Side-chain replacements in a minibinder against Cse2/CasB

The target was the bacterial type I-E CRISPR-associated protein Cse2/CasB: MSMDMPFDCGRVRARFDSDALNNGDRAALRHAAKPSDMELLPGLYRLFPGLDTGEPHHRIAYLLPYARHDANAKPLGAQLAAAKISETRVLLVARSDSPTDIEQLRRLLRQLDTALDWKAFGKLLWDWDEFSKRKLVKDYYLAKFSPAKGAE

The starting design was a 91-residue minibinder: GKSVDDEIFLLKLMVQQGKEVEKDPKPFADDVEEVIRFAKNQIKQLKEYVKRNPVSKEELEEAEELLKKGEAEVEKLEKLKVKKKKEEARQ

A model of the two together, with the target as the first chain:
């Protein structure tokens, strides 16, 4: 809805690693089967203290355990292309409805075992919509079909 | 955007994901059970869509053909899951 997310997801990712959560909290968040399960986990409320959490918070918390934070990380779509993730798997994220789209996205992050710029990525999850999905696909194909200049 | 074409396309993608797992399960930390669950859910979604919404004769025929293929793919994946569990038990 709003483009203004009330927190910085880079800080939320740092909070995930901090003493604000114990190891049981981190494990429970990591093993949740679907995004809606987050509302039953104390870790969600420790990540977002004092906030009235909803679906955007669930999407963020569901993915948070599966990527580190690096403000200099390449866009997720580009990383998927570099890792040779198939078009099928990227399109499943883009073309599926909630919650399958986010569940498929987590499987991709789990495989990549990578870092993302959580400040930017969190905004895409906050306003998770058709624009976010088109950006993922665009970044993927731009990198997949780039000539040799992508060798860094 | 929900149309019968969207539901058909999604099931085609779920079937293809299953075929990728069959050919090369090692490079993904994918759980065969999760791939089965996704395919079963999309089979259900397509079935419910064609029950509740008007579709052309051509669309219905395409959906029914794909549902048969999807159910066959799920069956193959269920057998793969059973084979994997038997191999693990034979340690």
């Amino acid at each position: 809805m709003s483009m203004d997310m009330p927190f910085d997801c880079g800080r939320v990712r740092a909070r995930f690693d901090s003493d604000a959560l114990n190891n049981g909290d981190r494990a429970a968040l990591r093993h949740a089967a679907k995004p809606s399960d987050m509302e039953l986990l104390p870790g969600l409320y420790r990540l977002f203290p004092g906030l009235d959490t909803g679906e955007p918070h669930h999407r963020i918390a569901y993915l948070l355990p599966y990527a580190r934070h690096d403000a200099n990380a390449k866009p997720l779509g580009a990383q998927l292309a570099a890792a040779k993730i198939s078009e099928t798997r990227v399109l499943l994220v883009a073309r599926s409805d909630s919650p399958t789209d986010i569940e498929q996205l987590r499987r991709l992050l789990r495989q990549l075992d990578t870092a993302l710029d959580w400040k930017a990525f969190g905004k895409l999850l906050w306003d998770w919509d058709e624009f976010s999905k088109r950006k993922l696909v665009k970044d993927y194909y731009l990198a997949k079909f780039s000539p040799a200049k992508g060798a860094e | 955007g929900k149309s019968v074409d969207d539901e058909i396309f999604l099931l085609k993608l779920m079937v293809q994901q299953g075929k990728e797992v069959e050919k090369d399960p090692k490079p993904f930390a994918d759980d065969v059970e999760e791939v089965i669950r996704f395919a079963k859910n999309q089979i259900k979604q397509l079935k419910e869509y064609v029950k509740r919404n008007p579709v052309s004769k051509e669309e219905l025929e395409e959906a029914e053909e794909l549902l048969k293929k999807g159910e066959a793919e799920v069956e193959k994946l269920e057998k793969l899951k059973v084979k994997k569990k038997k191999e693990e038990a034979r340690q």

The site was a mostly helical, arginine-rich surface around target L91 and L92. From binder helix 1, L13 lay against these leucines, F9 and L10 rested on target R95, and E20 hydrogen-bonded to target S86 and T88. Binder helix 2 faced the target stretch from T100 to R107. All structures and binding changes here were computed from predicted interfaces, and none was measured. Replacements always refer to the binder.

1. F38M replaced a helix 2 phenylalanine that lay across target T100, E103, Q104 and R107. The predicted effect was positive, and the variant became the running best. M38 kept the contact with target Q104, while binder L13 now reached target R95 and binder D31 settled against target R107. The slimmer, more flexible side chain may have let both helices seat better, even though binder E34 came near the like-charged target E103.

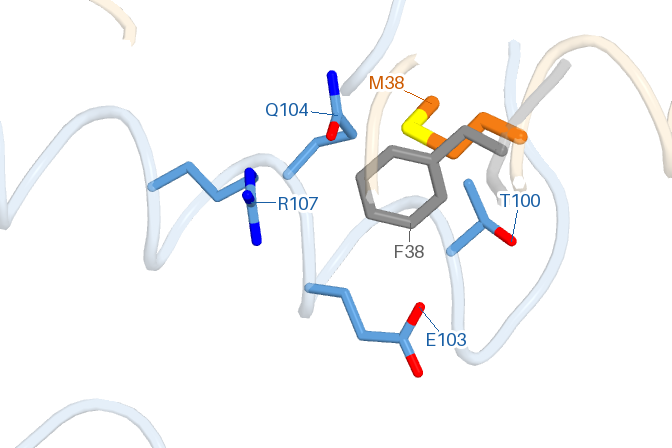
F38M beside target T100, E103, Q104 and R107, with the old side chain gray, the new one orange and target residues blue. In every panel, a dashed line is a polar contact in that particular model; some don't hold up in repeat predictions, and the text doesn't count them.

2. F9L, L10V, Q17K and E34R changed side chains that touched target R95 (F9 and L10), L92 (Q17) and R107 (E34). The variant scored far below the running best. It could not be placed reliably on the target. New positive charges facing arginines were a plausible cause, although the smaller side chains at 9 and 10 may also have mattered.

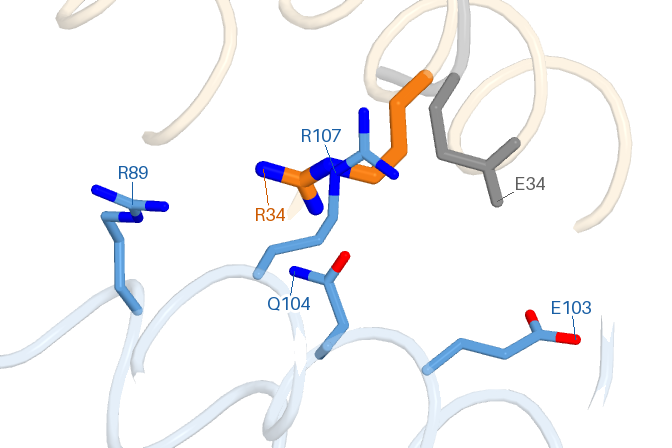
E34R, overlaid on the earlier pose, with target R89, E103, Q104 and R107.

3. Q16H, Q17R and E34Q altered residues resting on target T88, L92 and R107, respectively. Together they were predicted to impair binding severely. No dependable pose emerged. Adding an arginine while removing an acid probably suited this basic surface poorly, but no single replacement could be blamed.

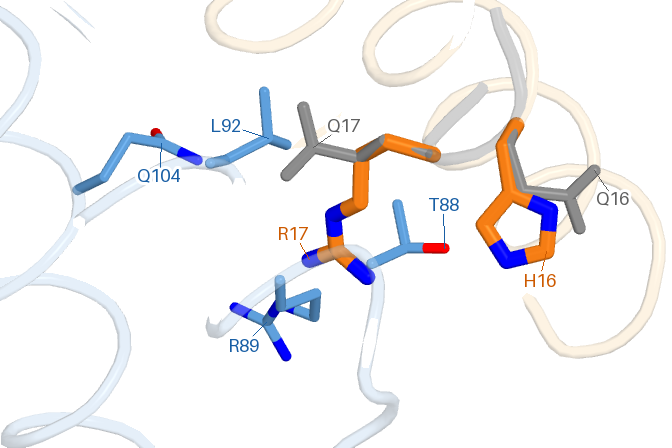
Q17R and Q16H, overlaid on the earlier pose, with target T88, R89, L92 and Q104.

4. L10F and E20M in helix 1 came with P27N and F28M in the following loop. L10 had touched target R95, E20 had hydrogen-bonded to target S86 and T88, P27 had grazed target Q111, and F28 had leaned on target R89. This design was predicted to bind worse. It adopted a different pose, with F10 against target L91, A94 and V137, M28 against target F145 and P147, and M20 and N27 only brushing the target's C-terminal end. Losing the E20 hydrogen bonds may have freed the binder to move.

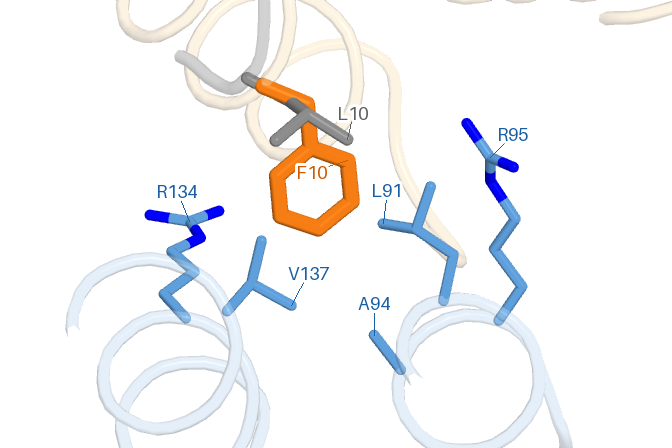
L10F, with the old binder overlaid on the new pose, near target L91, A94, R95, R134 and V137.

5. L13K, R37Q and M38L were tried together. L13 had nestled among target T88, L91, L92 and R95, R37 had formed a salt bridge with target E103, and M38 had touched target Q104. The predicted effect was strongly negative. The binder's position became uncertain, perhaps chiefly because lysine put a charge on the hydrophobic patch, next to an arginine.

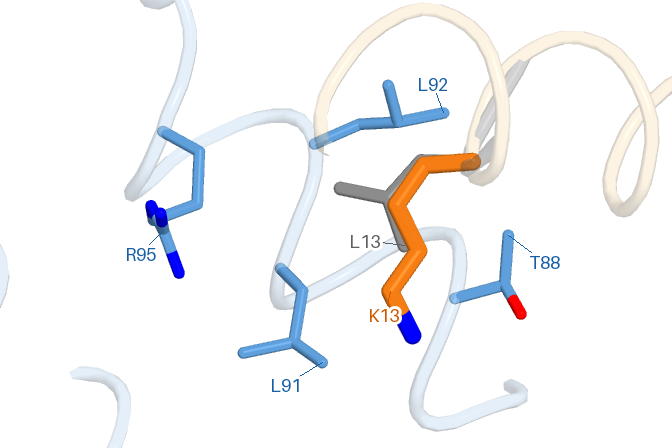
L13K, overlaid on the earlier pose, with target T88, L91, L92 and R95.

6. E20Q, F28Y and D31E were all conservative replacements. E20 had hydrogen-bonded to target S86 and T88, F28 had contacted target R89, and D31 had formed salt bridges with target R107 and R110. The combination was predicted to be very harmful. There was no trustworthy pose to explain why, though the lost charge at 20 was a candidate.

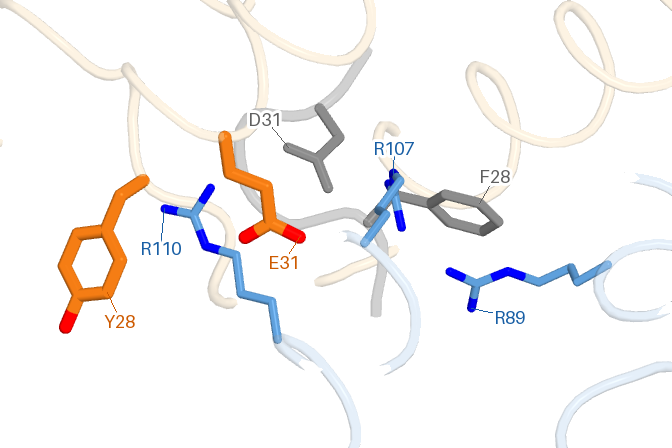
D31E and F28Y with target R89, R107 and R110.

7. E20I and F28Y again changed the partner of target S86 and T88 and the ring against target R89. The pair scored far below the running best. The binding mode was left unresolved. An isoleucine side chain cannot accept hydrogen bonds, which could account for the loss, but the tyrosine's share was unknown.

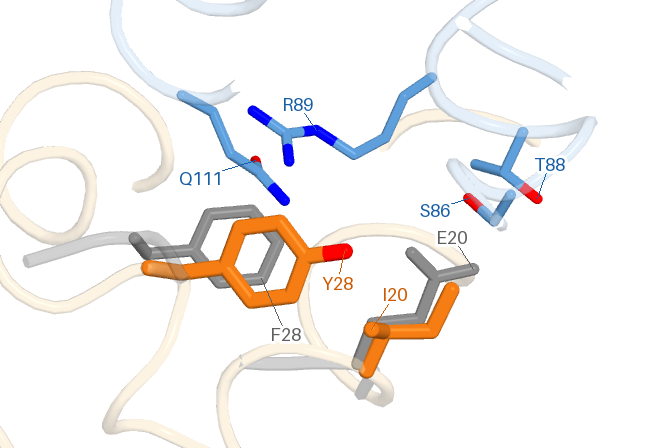
E20I and F28Y, overlaid on the earlier pose, with target S86, T88, R89 and Q111.

8. L10Y alone replaced the helix 1 leucine lying on target R95. It was predicted to impair binding greatly, and no reliable placement was found. The long, rigid ring probably did not fit where leucine had.

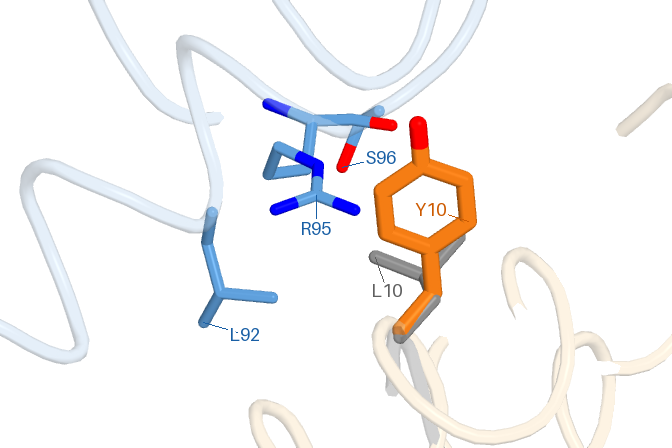
L10Y, overlaid on the earlier pose, with target L92, R95 and S96.

9. E20P changed only the glutamate that hydrogen-bonded to target S86 and T88. The variant was predicted to bind far worse and had no well-defined pose. Proline removes the carboxylate and tends to disrupt a helix, so either effect could have been responsible.

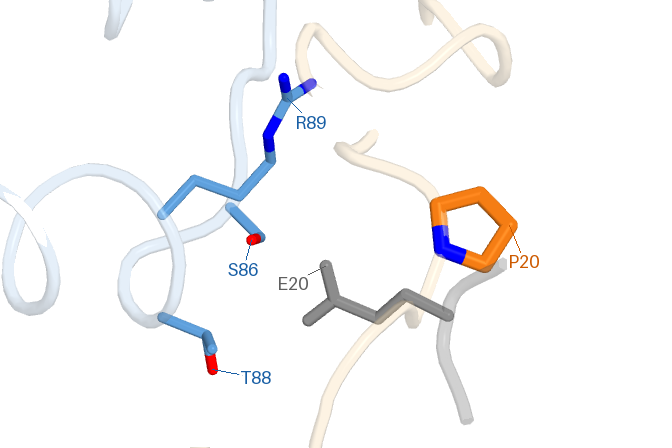
E20P, overlaid on the earlier pose, with target S86, T88 and R89.

10. V21D in helix 1 and G70A in helix 3 replaced residues with no consistent target contact. They were predicted to improve binding, and both were carried forward. D21 formed salt bridges with target R89 and R107. Binder E20 traded its hydrogen bond to target T88 for a salt bridge with R89, which binder F28 no longer touched. Binder Q17 gained a hydrogen bond to target R107, and binder E34 paired with target R106, away from E103. The new acid likely organized this network, though A70, still off the interface, may have stabilized its helix.

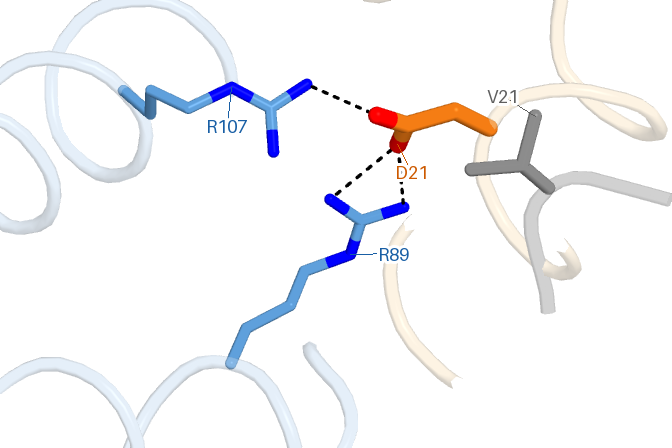
V21D with target R89 and R107.

11. L10I, Q16E and Q17E changed helix 1 where it met target R95 and S96 (L10), T88 (Q16), and L92 and R107 (Q17). The result scored below the running best. E17 made a salt bridge with target R107 and a hydrogen bond to Q104, and E16 stayed on target T88. However, I10 lost target S96, and binder E7 came close to target D97. The branched isoleucine's poorer fit and this repulsion may have outweighed the gains.

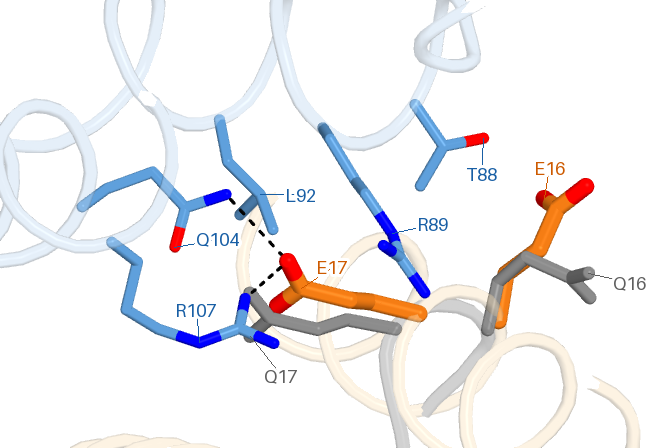
Q17E and Q16E with target T88, R89, L92, Q104 and R107.

12. F9Y, D31E and L67I spanned all three helices. F9 had rested on target R95, D31 had paired with target R107 and R110, and L67 had made no lasting contact. The set was predicted to be helpful and became the running best. Y9 stayed on target R95, while E31 kept the salt bridge to target R110 and made a backbone hydrogen bond with R107. Binder D30 also paired with target R110, although binder D6 lost its bridge to target R95. Better engagement of R110 may have been the benefit, but no replacement was isolated.

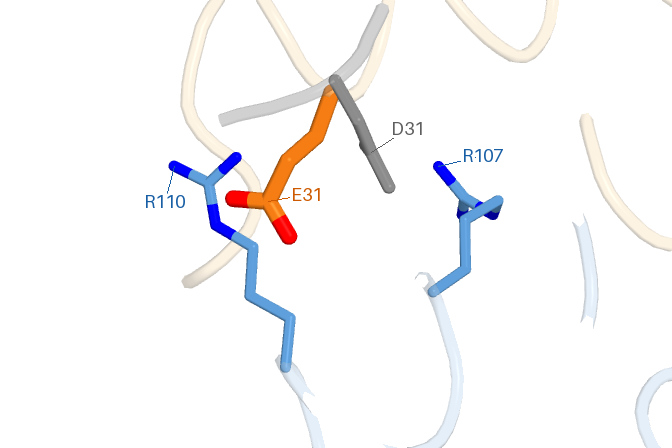
D31E with target R107 and R110.

13. K2H, L10V and L13F replaced the loop lysine paired with target D97, the leucine on target R95 and S96, and the leucine over target L91 and L92. The predicted effect was sharply negative, and the complex could not be modelled with confidence. Crowding by F13, the shorter reach of V10 and loss of the salt bridge were all possible causes.

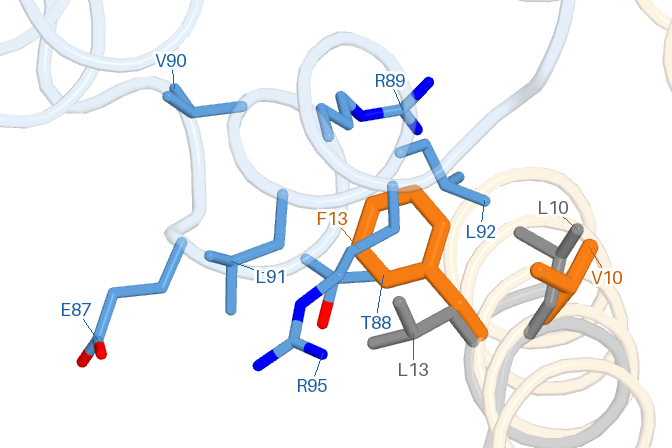
L13F and L10V, overlaid on the earlier pose, near target T88, L91, L92 and R95.

14. M14Y, Q16R and E31I came next. M14 had only skimmed target L92, S96 and T100, Q16 had rested on target T88, and E31 had engaged target R107 and R110. This design was predicted to bind much worse. Y14 lay on target L92 and hydrogen-bonded to S96, but R16 scarcely reached target T88, and I31 touched target R110 without a salt bridge. The shift toward positive charge probably cost more than the tyrosine's contacts returned.

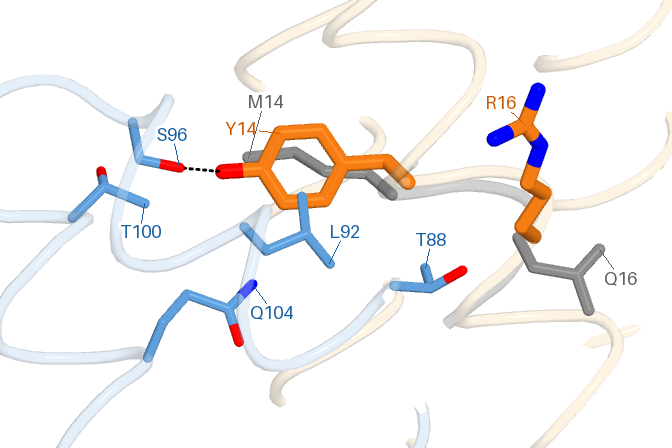
M14Y and Q16R with target T88, L92, S96, T100 and Q104.

15. E20Q, now on its own, neutralized the residue that hydrogen-bonded to target S86 and paired with R89. It was predicted to be highly harmful. Q20 made only glancing contact, and its neighbors loosened too: binder Q16 left target T88, Q17 lost its hydrogen bond to target R107, and D21 lost its bridge to target R89. New contacts, including a bridge from binder D24 to target R89, did not compensate. Since glutamine is nearly the size of glutamate, the carboxylate itself appeared to anchor this region.

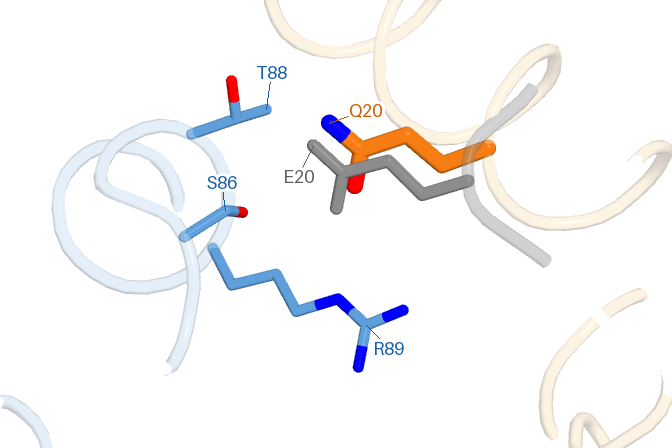
E20Q with target S86, T88 and R89.

16. Q17E was combined with P27I in the loop and E62A and L66V in helix 3. Only Q17 had steady contacts, touching target L92 and hydrogen-bonding to R107. The variant scored above the running best and replaced it. E17 stayed on target L92, formed salt bridges with R89 and R107, and hydrogen-bonded to Q104. Binder E34 settled against target R107, while M38 drew away from target E103 and Q104. The other replacements remained off the interface, making E17 the likeliest contributor, though trial 11 showed that it did not guarantee a gain.

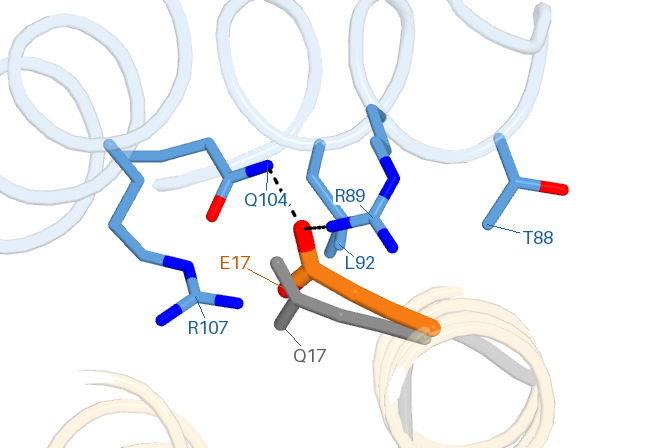
Q17E with target T88, R89, L92, Q104 and R107.

The overall best design came from trial 16: GKSVDDEIYLLKLMVQEGKEDEKDPKIFADEVEEVIRMAKNQIKQLKEYVKRNPVSKEELEAAEEVIKKAEAEVEKLEKLKVKKKKEEARQ

It carried F9Y, Q17E, V21D, P27I, D31E, F38M, E62A, L66V, L67I and G70A. Its interface was modelled with confidence, and it was predicted to bind far better than the starting design.

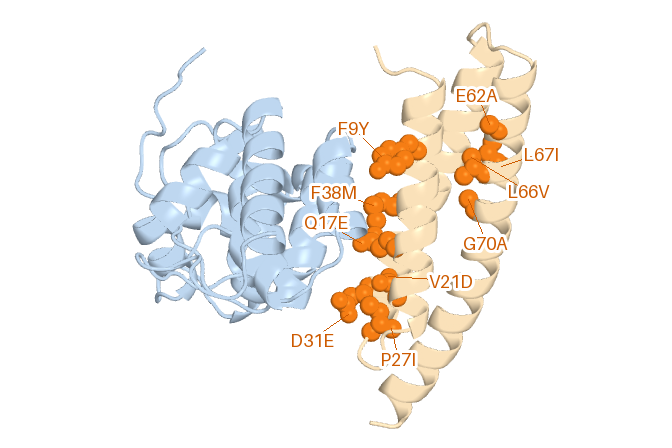
The whole final complex, with the target pale blue, the binder pale orange and side chains that differ from the start as orange spheres.

The predictions favored a compact hydrophobic contact bordered by acids. Binder L10, L13 and M14 covered the patch around target L91, L92 and R95, with an aromatic residue at 9 on R95 and a flexible methionine at 38 on target T100. Carboxylates at binder 17, 20 and 21 gathered around target R89 and R107, with E20 the most clearly needed. Acids at binder 30, 31 and 34 met target R106, R107 and R110, while binder K2 paired with target D97. The predictions argued most directly against removing the acid at 20 or placing a bulky ring at 10. On the weaker evidence of combined replacements, they also disfavored beta-branched residues at 10, charge or bulk at 13, and positive side chains at 16, 17 or 34.